The target is the bacterial large ribosomal subunit protein uL18: MKHTKTEKRERRKMHIRKNLNGTSVKPRVFVFKSNKYFYAGVADDEKSIVLMSKMVHKKEEDIVKMAKTFASDLKKKKIEVAVFDRSGYRYHGLIAAFADELRNNGIKI

The starting binder is an antibody Fv: VH: QVQLVQSGAEVKKPGSSVKVSCKASGYTSPFSTTSWVRQAPGQGLEYLGIIDWVGDITNYNEKFKGRVTITADKSTSTAYMELSSLRSEDTAVYYCARKYMQPEDSDDDILVWGQGTMVTVSS VL: DVVMTQSPLSLPVTLGQPASISCRSSQSVVNFQGNNALYWFQQRPGQSPRRLIYKASNRDSGVPDRFSGSGSGTDFTLKISRVEAEDVGVYYCMQSTQIPLTFGQGTKLEIK

Computed backbone of the complex, before any changes:
Amino acid sequence: MKHTKTEKRERRKMHIRKNLNGTSVKPRVFVFKSNKYFYAGVADDEKSIVLMSKMVHKKEEDIVKMAKTFASDLKKKKIEVAVFDRSGYRYHGLIAAFADELRNNGIKI
Amino acid sequence: QVQLVQSGAEVKKPGSSVKVSCKASGYTSPFSTTSWVRQAPGQGLEYLGIIDWVGDITNYNEKFKGRVTITADKSTSTAYMELSSLRSEDTAVYYCARKYMQPEDSDDDILVWGQGTMVTVSS
Amino acid sequence: DVVMTQSPLSLPVTLGQPASISCRSSQSVVNFQGNNALYWFQQRPGQSPRRLIYKASNRDSGVPDRFSGSGSGTDFTLKISRVEAEDVGVYYCMQSTQIPLTFGQGTKLEIK
Repeated sequence: MKHTKTEKRERRKMHIRKNLNGTSVKPRVFVFKSNKYFYAGVADDEKSIVLMSKMVHKKEEDIVKMAKTFASDLKKKKIEVAVFDRSGYRYHGLIAAFADELRNNGIKI
Repeated sequence: QVQLVQSGAEVKKPGSSVKVSCKASGYTSPFSTTSWVRQAPGQGLEYLGIIDWVGDITNYNEKFKGRVTITADKSTSTAYMELSSLRSEDTAVYYCARKYMQPEDSDDDILVWGQGTMVTVSS
Repeated sequence: DVVMTQSPLSLPVTLGQPASISCRSSQSVVNFQGNNALYWFQQRPGQSPRRLIYKASNRDSGVPDRFSGSGSGTDFTLKISRVEAEDVGVYYCMQSTQIPLTFGQGTKLEIK
């Protein structure tokens, strides 16, 4: 059975996605969280590929550590600017913690 | 212990379409990708396309000129591959393969294959 | 497209002897993260493919230690230190640095 909350998030996600595109030089960073885990990925929408992805337990300290690694990997490839796709989530809580840590580590989003 | 169960064998006429399903059973995770690969009789493996279940990113082998459509139904943990405008050269076993991420930056992802679906295209 | 070329295509081997399969790519298979995105699969007769090696040299879970992968950039090798009867099948290399994902032609390993 489809839940109303899940359906609303999917609709917001599709709407946001129509207005957000990543490129090879300015890729799209996207996120997802479940009950236990937090996931982040980097997409090159020009080539329709996911360049990298990482998943951690849904704990703020793990998410911040992952964000540091994420930023480091991007900088190694000379990528310092990205499009942040909050994927239908509100920009607060763990989503904001991840995004803020990317910024703290030199990724302009 | 995840298993991928594909839909049954199909016999199709040239010009028609086929839609193969690939359902994950047992304990499954949304943090995955599903690839579709085919193998013509006596031949090697050929990539058709991939869907990232989280990023909603789908990529296709351009060889098929838009004849392939890959979709996923998250509520049933089922991926679909539809191949249209079938030709006799499309006769093959079609496989799905699903890669599940592991937490804590592990590169040791779990990869599971379906049992294969024979699609025969003949008049 | 990245062309993957395997050698040999047919490999008869005596039980207990070593086997070696070569895979060459037309372009470097080093991915965004700096890893060799080169994989080895085994397909036993009548079965789906099974991953043996990921990232050129790492054995997948449950793969016997007689299987080893090596190489970097464009030249890769799968070795079986002592071939057993259960190793009969076709072996494929695959790259995942670029779309489409591409496979080698396959190497059919048979017991002689």

The site centers on the target's strands. The heavy chain covers target Phe30, Phe32, Tyr37, Tyr39 and much of the stretch from Ser48 to Met55, while the light chain reaches target Ile49, Leu51, Met52 and a neighboring helix. Numbering is sequential along each chain. All structures and binding changes here are computed predictions, not experimental observations. Each variant is compared with its parent, the best design so far.

Light Phe32 rests against target Leu51, Met52, Leu74, Lys77 and Ile79. What does light Phe32Ser do?

Computed binding goes down. Serine hydrogen-bonds to target Lys77, but the ring's packing disappears, and light Ile99 leaves target Ile49. A small polar group probably cannot cover this largely hydrophobic patch.

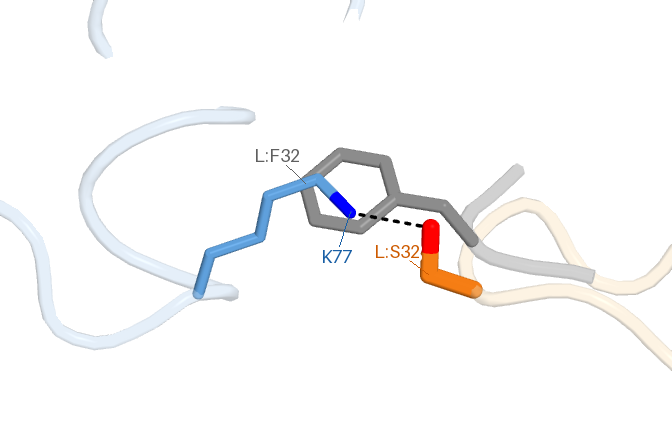
Light Phe32Ser beside target Lys77, with the parent overlaid on the variant's pose (old side chain gray, new orange, target blue). These views use one predicted model apiece and draw its polar contacts as dashes; a bond that most other predictions lack is treated as absent in the text.

Heavy Pro30 touches target Phe32. What happens when heavy Pro30Leu/light Phe32Val replaces both it and that light-chain ring?

The variant scores far below the parent. It cannot be placed reliably on the target, so no contacts explain the drop, and either mutation could be responsible.

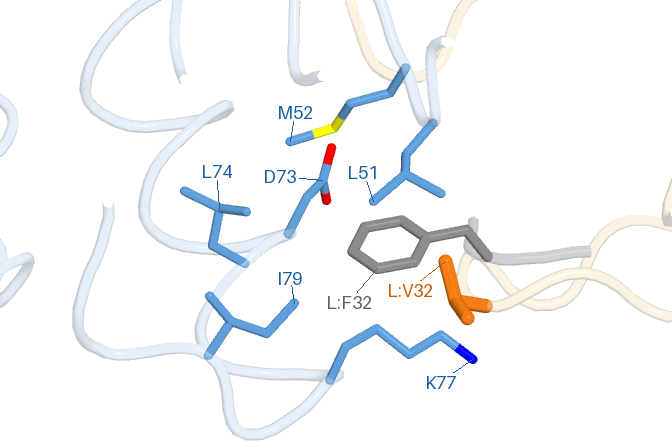
Light Phe32Val overlaid on the parent's pose, near target Leu51, Met52, Leu74, Lys77 and Ile79.

Heavy Asn59 hydrogen-bonds to the backbone of target Lys47 and Ser48. How does heavy Asn59Gln/light Phe32Met fare?

It is expected to be a weaker binder. Glutamine touches target Ile49 but makes neither bond, and methionine keeps only target Met52 and Lys77 of the ring's partners. Both losses plausibly contribute.

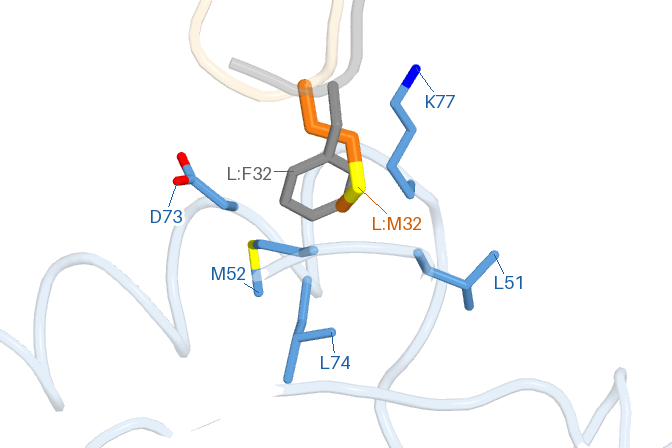
Light Phe32Met near target Leu51, Met52, Leu74 and Lys77, with the parent overlaid on the variant's pose.

Light Ile99 lies against target Ile49, and light Phe32 still covers its hydrophobic patch. What about light Phe32Trp/Ile99Tyr?

Computed binding goes up, and this variant becomes the parent. Tryptophan contacts target Leu51, Met52, Lys77 and Ile79, and its backbone hydrogen-bonds to that lysine. Tyrosine stays on target Ile49. Larger aromatics may bury more nonpolar surface, though their contributions cannot be separated.

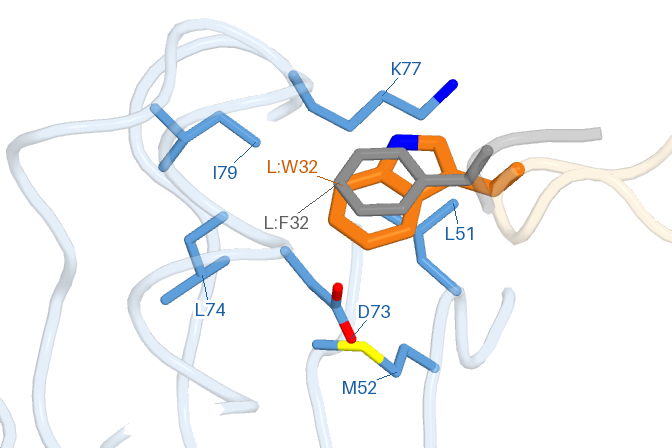
Light Phe32Trp among target Leu51, Met52, Leu74, Lys77 and Ile79.

Next door, light Gln33 touches target Met52. Does light Gln33Tyr change the prediction?

It scores about level with the parent, which is retained. Tyrosine keeps the contact and adds a hydrogen bond to the backbone of target Ser53. That bond may only repay the cost of displacing water.

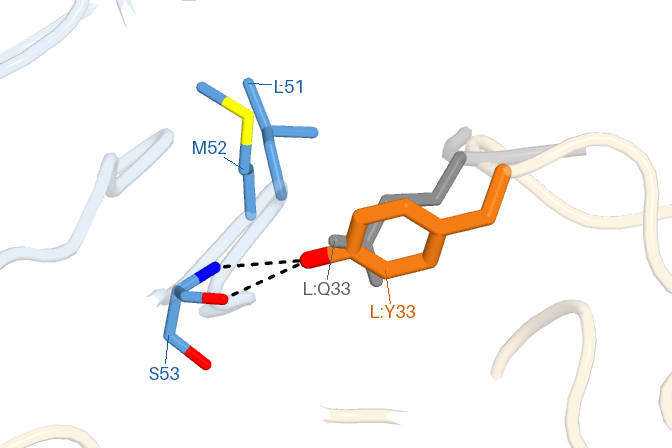
Light Gln33Tyr with target Leu51, Met52 and Ser53.

In CDR-H2, the backbone of heavy Gly55 hydrogen-bonds to target Arg28. What follows from heavy Gly55Pro?

This variant is expected to be a stronger binder and is carried forward. Proline trades the bond for packing against target Phe30. Heavy Val54 loses that ring and its backbone bond to target Lys13, and heavy Ile57 leaves target Ala43. Proline's nonpolar contact and a stiffer loop may outweigh these losses.

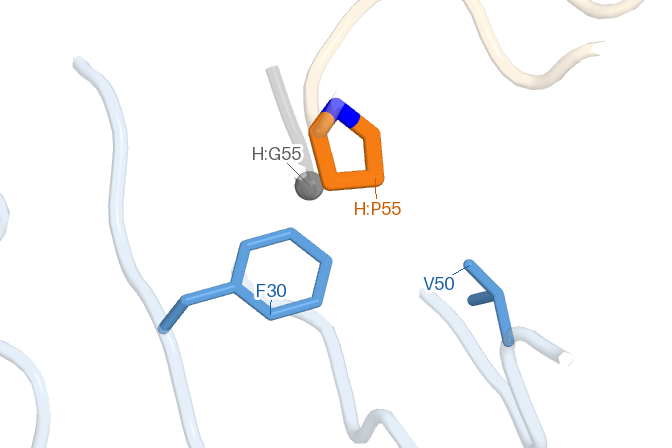
Heavy Gly55Pro with target Phe30 and Val50.

Heavy Val54 now sits against target Phe32 and Tyr39. How does heavy Val54Lys compare?

Computed binding goes down sharply. No dependable bound structure emerges, but a likely cause is the cost of burying a charge where valine meets the target's rings.

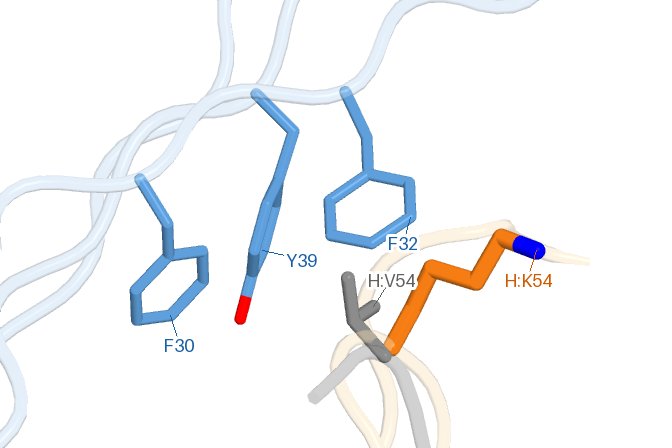
Heavy Val54Lys overlaid on the parent's pose, near target Phe30, Phe32 and Tyr39.

In the parent's model, light Trp32 touches only target Lys77. What if it changes along with that valine, in heavy Val54Ile/light Trp32Pro?

The variant scores below the parent. Isoleucine keeps valine's partners and adds a backbone hydrogen bond to target Tyr39, heavy Asn59 gains one to target Ser48, and proline still touches target Lys77. These contacts do not explain the decline, although losing tryptophan's broad surface would fit the earlier results.

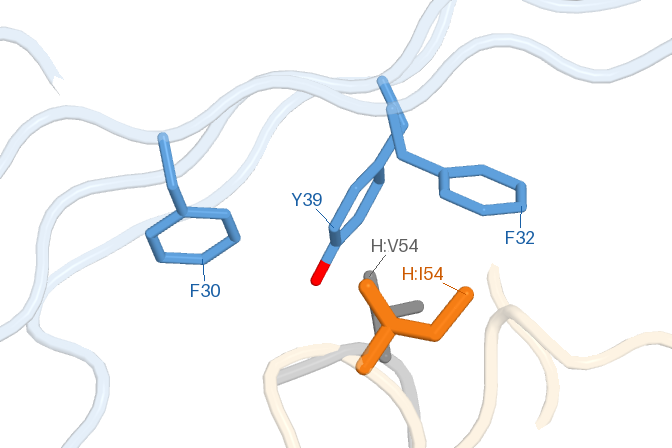
Heavy Val54Ile with target Phe30, Phe32 and Tyr39.

Heavy Phe31 nestles among target Phe32, Ser34, Tyr37, Tyr39 and Met55. Heavy Glu104 forms a salt bridge with target Lys54 and pairs backbones with target Met55. What does heavy Phe31Asn/Glu104Gln do?

It is expected to be a much weaker binder, and its placement is uncertain. Removing both a well-surrounded ring and a charge pair is the probable cause, with the share of each unknown.

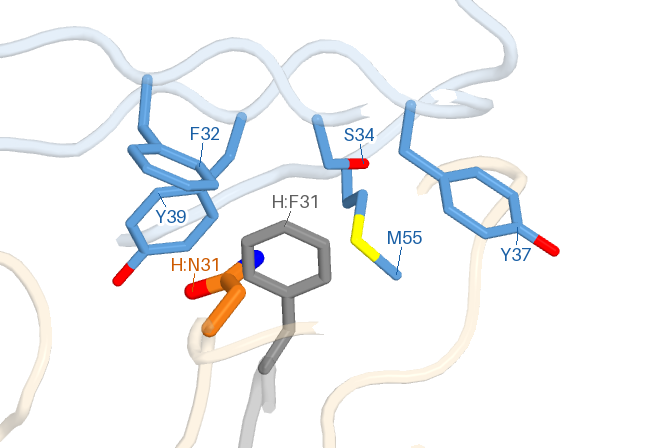
Heavy Phe31Asn with target Phe32, Ser34, Tyr37, Tyr39 and Met55.

With heavy Val54 on target Phe32 and Tyr39, and light Tyr99 on target Ile49, where does heavy Val54Pro/light Tyr99Arg rank?

Computed binding is essentially unchanged, so the parent stays. In a shifted pose, proline meets target Phe30 and Phe32, while arginine keeps target Ile49 and bonds to the backbone of target Ser48. Heavy Pro55 gains target Val50 as heavy Ile57 loses it, and such exchanges may cancel out.

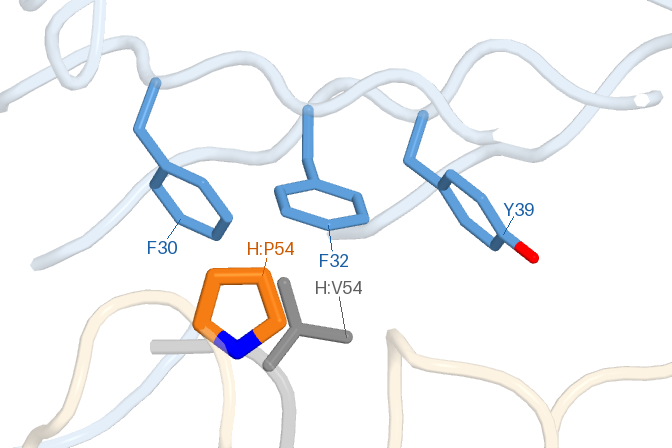
Heavy Val54Pro with target Phe30, Phe32 and Tyr39.

Heavy Asp52 lies against target Val50, in the same loop as heavy Val54. What is the effect of heavy Asp52Tyr/Val54Leu?

The variant scores above the parent and replaces it. Tyrosine stays on target Val50, while leucine touches target Phe32 and bonds through its backbone to target Tyr39. Heavy Pro55 adds target Phe32 and Val50, although heavy Phe31 loses target Tyr37. A ring may suit the target's valine better than a carboxylate does, but neither mutation is tested alone.

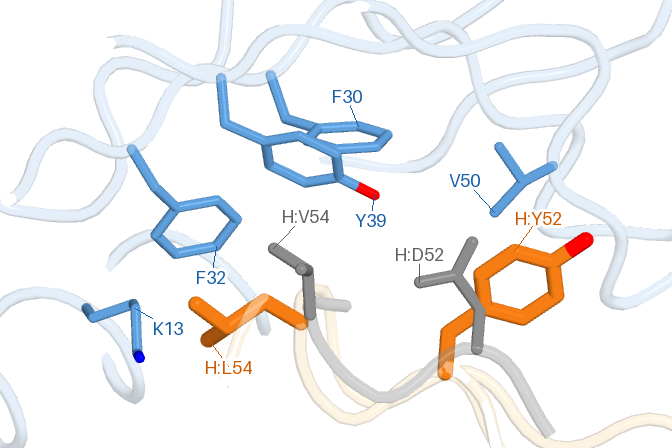
Heavy Asp52Tyr/Val54Leu with target Lys13, Phe30, Phe32, Tyr39 and Val50.

In CDR-H3, heavy Pro103 contacts target Tyr37, Met55 and His57. How does heavy Pro103Asn perform?

Computed binding goes down. Asparagine only grazes target Met55, the binder shifts, and heavy Phe31 moves off target Ser34 and Met55 to reach target Phe30. Proline probably supplies both packing and loop shape.

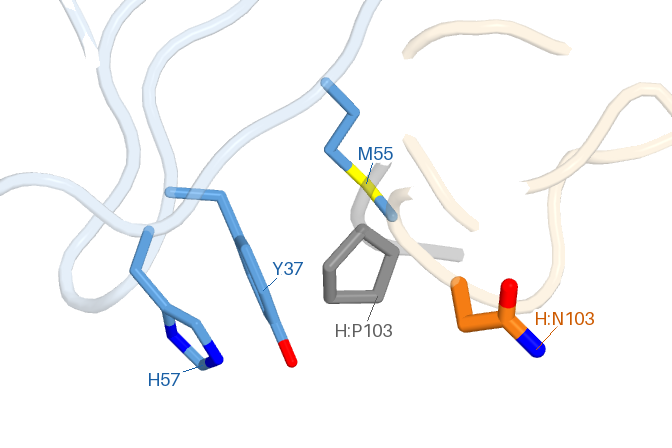
Heavy Pro103Asn with target Tyr37, Met55 and His57.

What if that proline gives way to a nonpolar residue, in heavy Pro103Val?

This variant scores far below the parent. Valine keeps target Tyr37 and Met55 but misses His57, and heavy Leu54 loses its bond to target Tyr39. Proline's geometry seems to matter beyond hydrophobicity, though the contacts do not explain why valine costs more than asparagine.

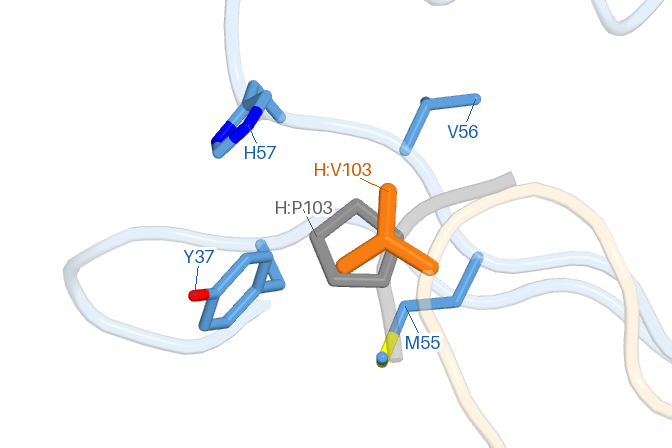
Heavy Pro103Val with target Tyr37, Met55, Val56 and His57.

Heavy Pro55 touches target Phe30, Phe32 and Val50, while heavy Glu104 engages target Lys54, Met55 and Val56. What comes of heavy Pro55Ile/Glu104Gln?

A weaker binder is expected. Isoleucine keeps both rings but loses target Val50. Glutamine retains only the backbone pairing with target Met55. A looser loop, the missing salt bridge or both could account for this.

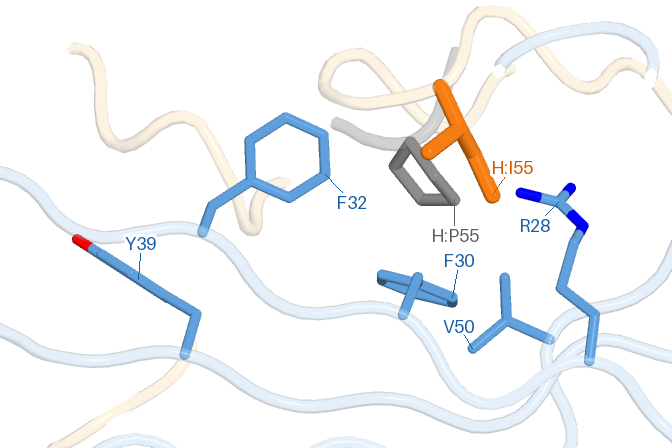
Heavy Pro55Ile with target Arg28, Phe30, Phe32, Tyr39 and Val50.

Heavy Phe31 contacts target Phe32, Ser34, Tyr39 and Met55, sharing both aromatic partners with heavy Leu54. How does heavy Phe31Lys/Leu54Phe fare?

Computed binding goes down steeply. The pose moves, leaving lysine on target Tyr39 alone and the new phenylalanine on target Phe30 and Phe32. Heavy Asn59 also loses its bonds to the target backbone. Exchanging a well-packed ring for a charge is a likely cause, though extra bulk at heavy 54 may contribute.

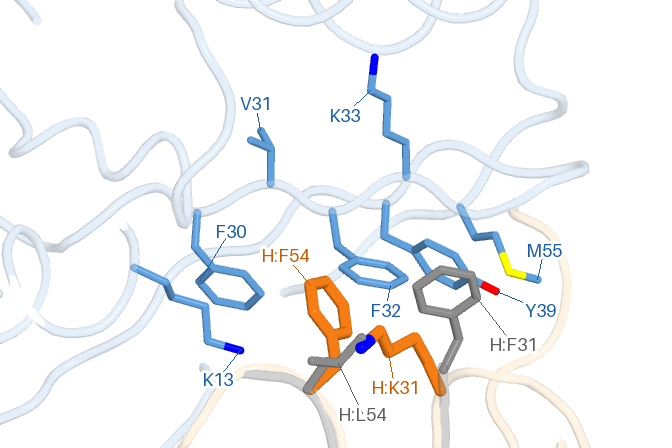
Heavy Phe31Lys/Leu54Phe with target residues including Phe30, Phe32, Tyr39 and Met55.

The best design carries heavy Asp52Tyr/Val54Leu/Gly55Pro and light Phe32Trp/Ile99Tyr, and is expected to be a much stronger binder than the start: VH: QVQLVQSGAEVKKPGSSVKVSCKASGYTSPFSTTSWVRQAPGQGLEYLGIIYWLPDITNYNEKFKGRVTITADKSTSTAYMELSSLRSEDTAVYYCARKYMQPEDSDDDILVWGQGTMVTVSS VL: DVVMTQSPLSLPVTLGQPASISCRSSQSVVNWQGNNALYWFQQRPGQSPRRLIYKASNRDSGVPDRFSGSGSGTDFTLKISRVEAEDVGVYYCMQSTQYPLTFGQGTKLEIK

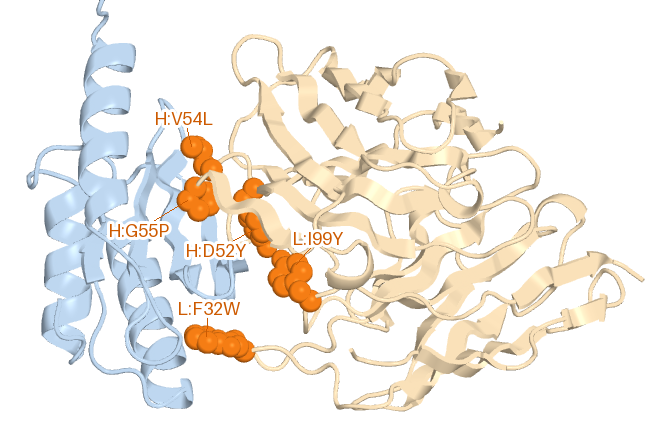
The final complex, with the target pale blue, the binder pale orange and side chains that differ from the start as orange spheres.

The predictions favor broad nonpolar coverage of this target from firmly shaped loops. That means an aromatic at light 32 for the patch around target Leu51 and Met52, and prolines at heavy 55 and 103 against the target's aromatic strand residues. Paired mutations also support, less directly, heavy Phe31, Tyr52 and Leu54 and light Tyr99, along with heavy Asn59 for bonds to the target backbone and heavy Glu104 opposite target Lys54.

They disfavor small side chains at light 32, lysine at heavy 54, replacing heavy Pro103 and, probably, polar or charged residues at heavy 31. An added hydrogen bond alone does not reliably raise computed binding, so it is a poor reason to give up close packing.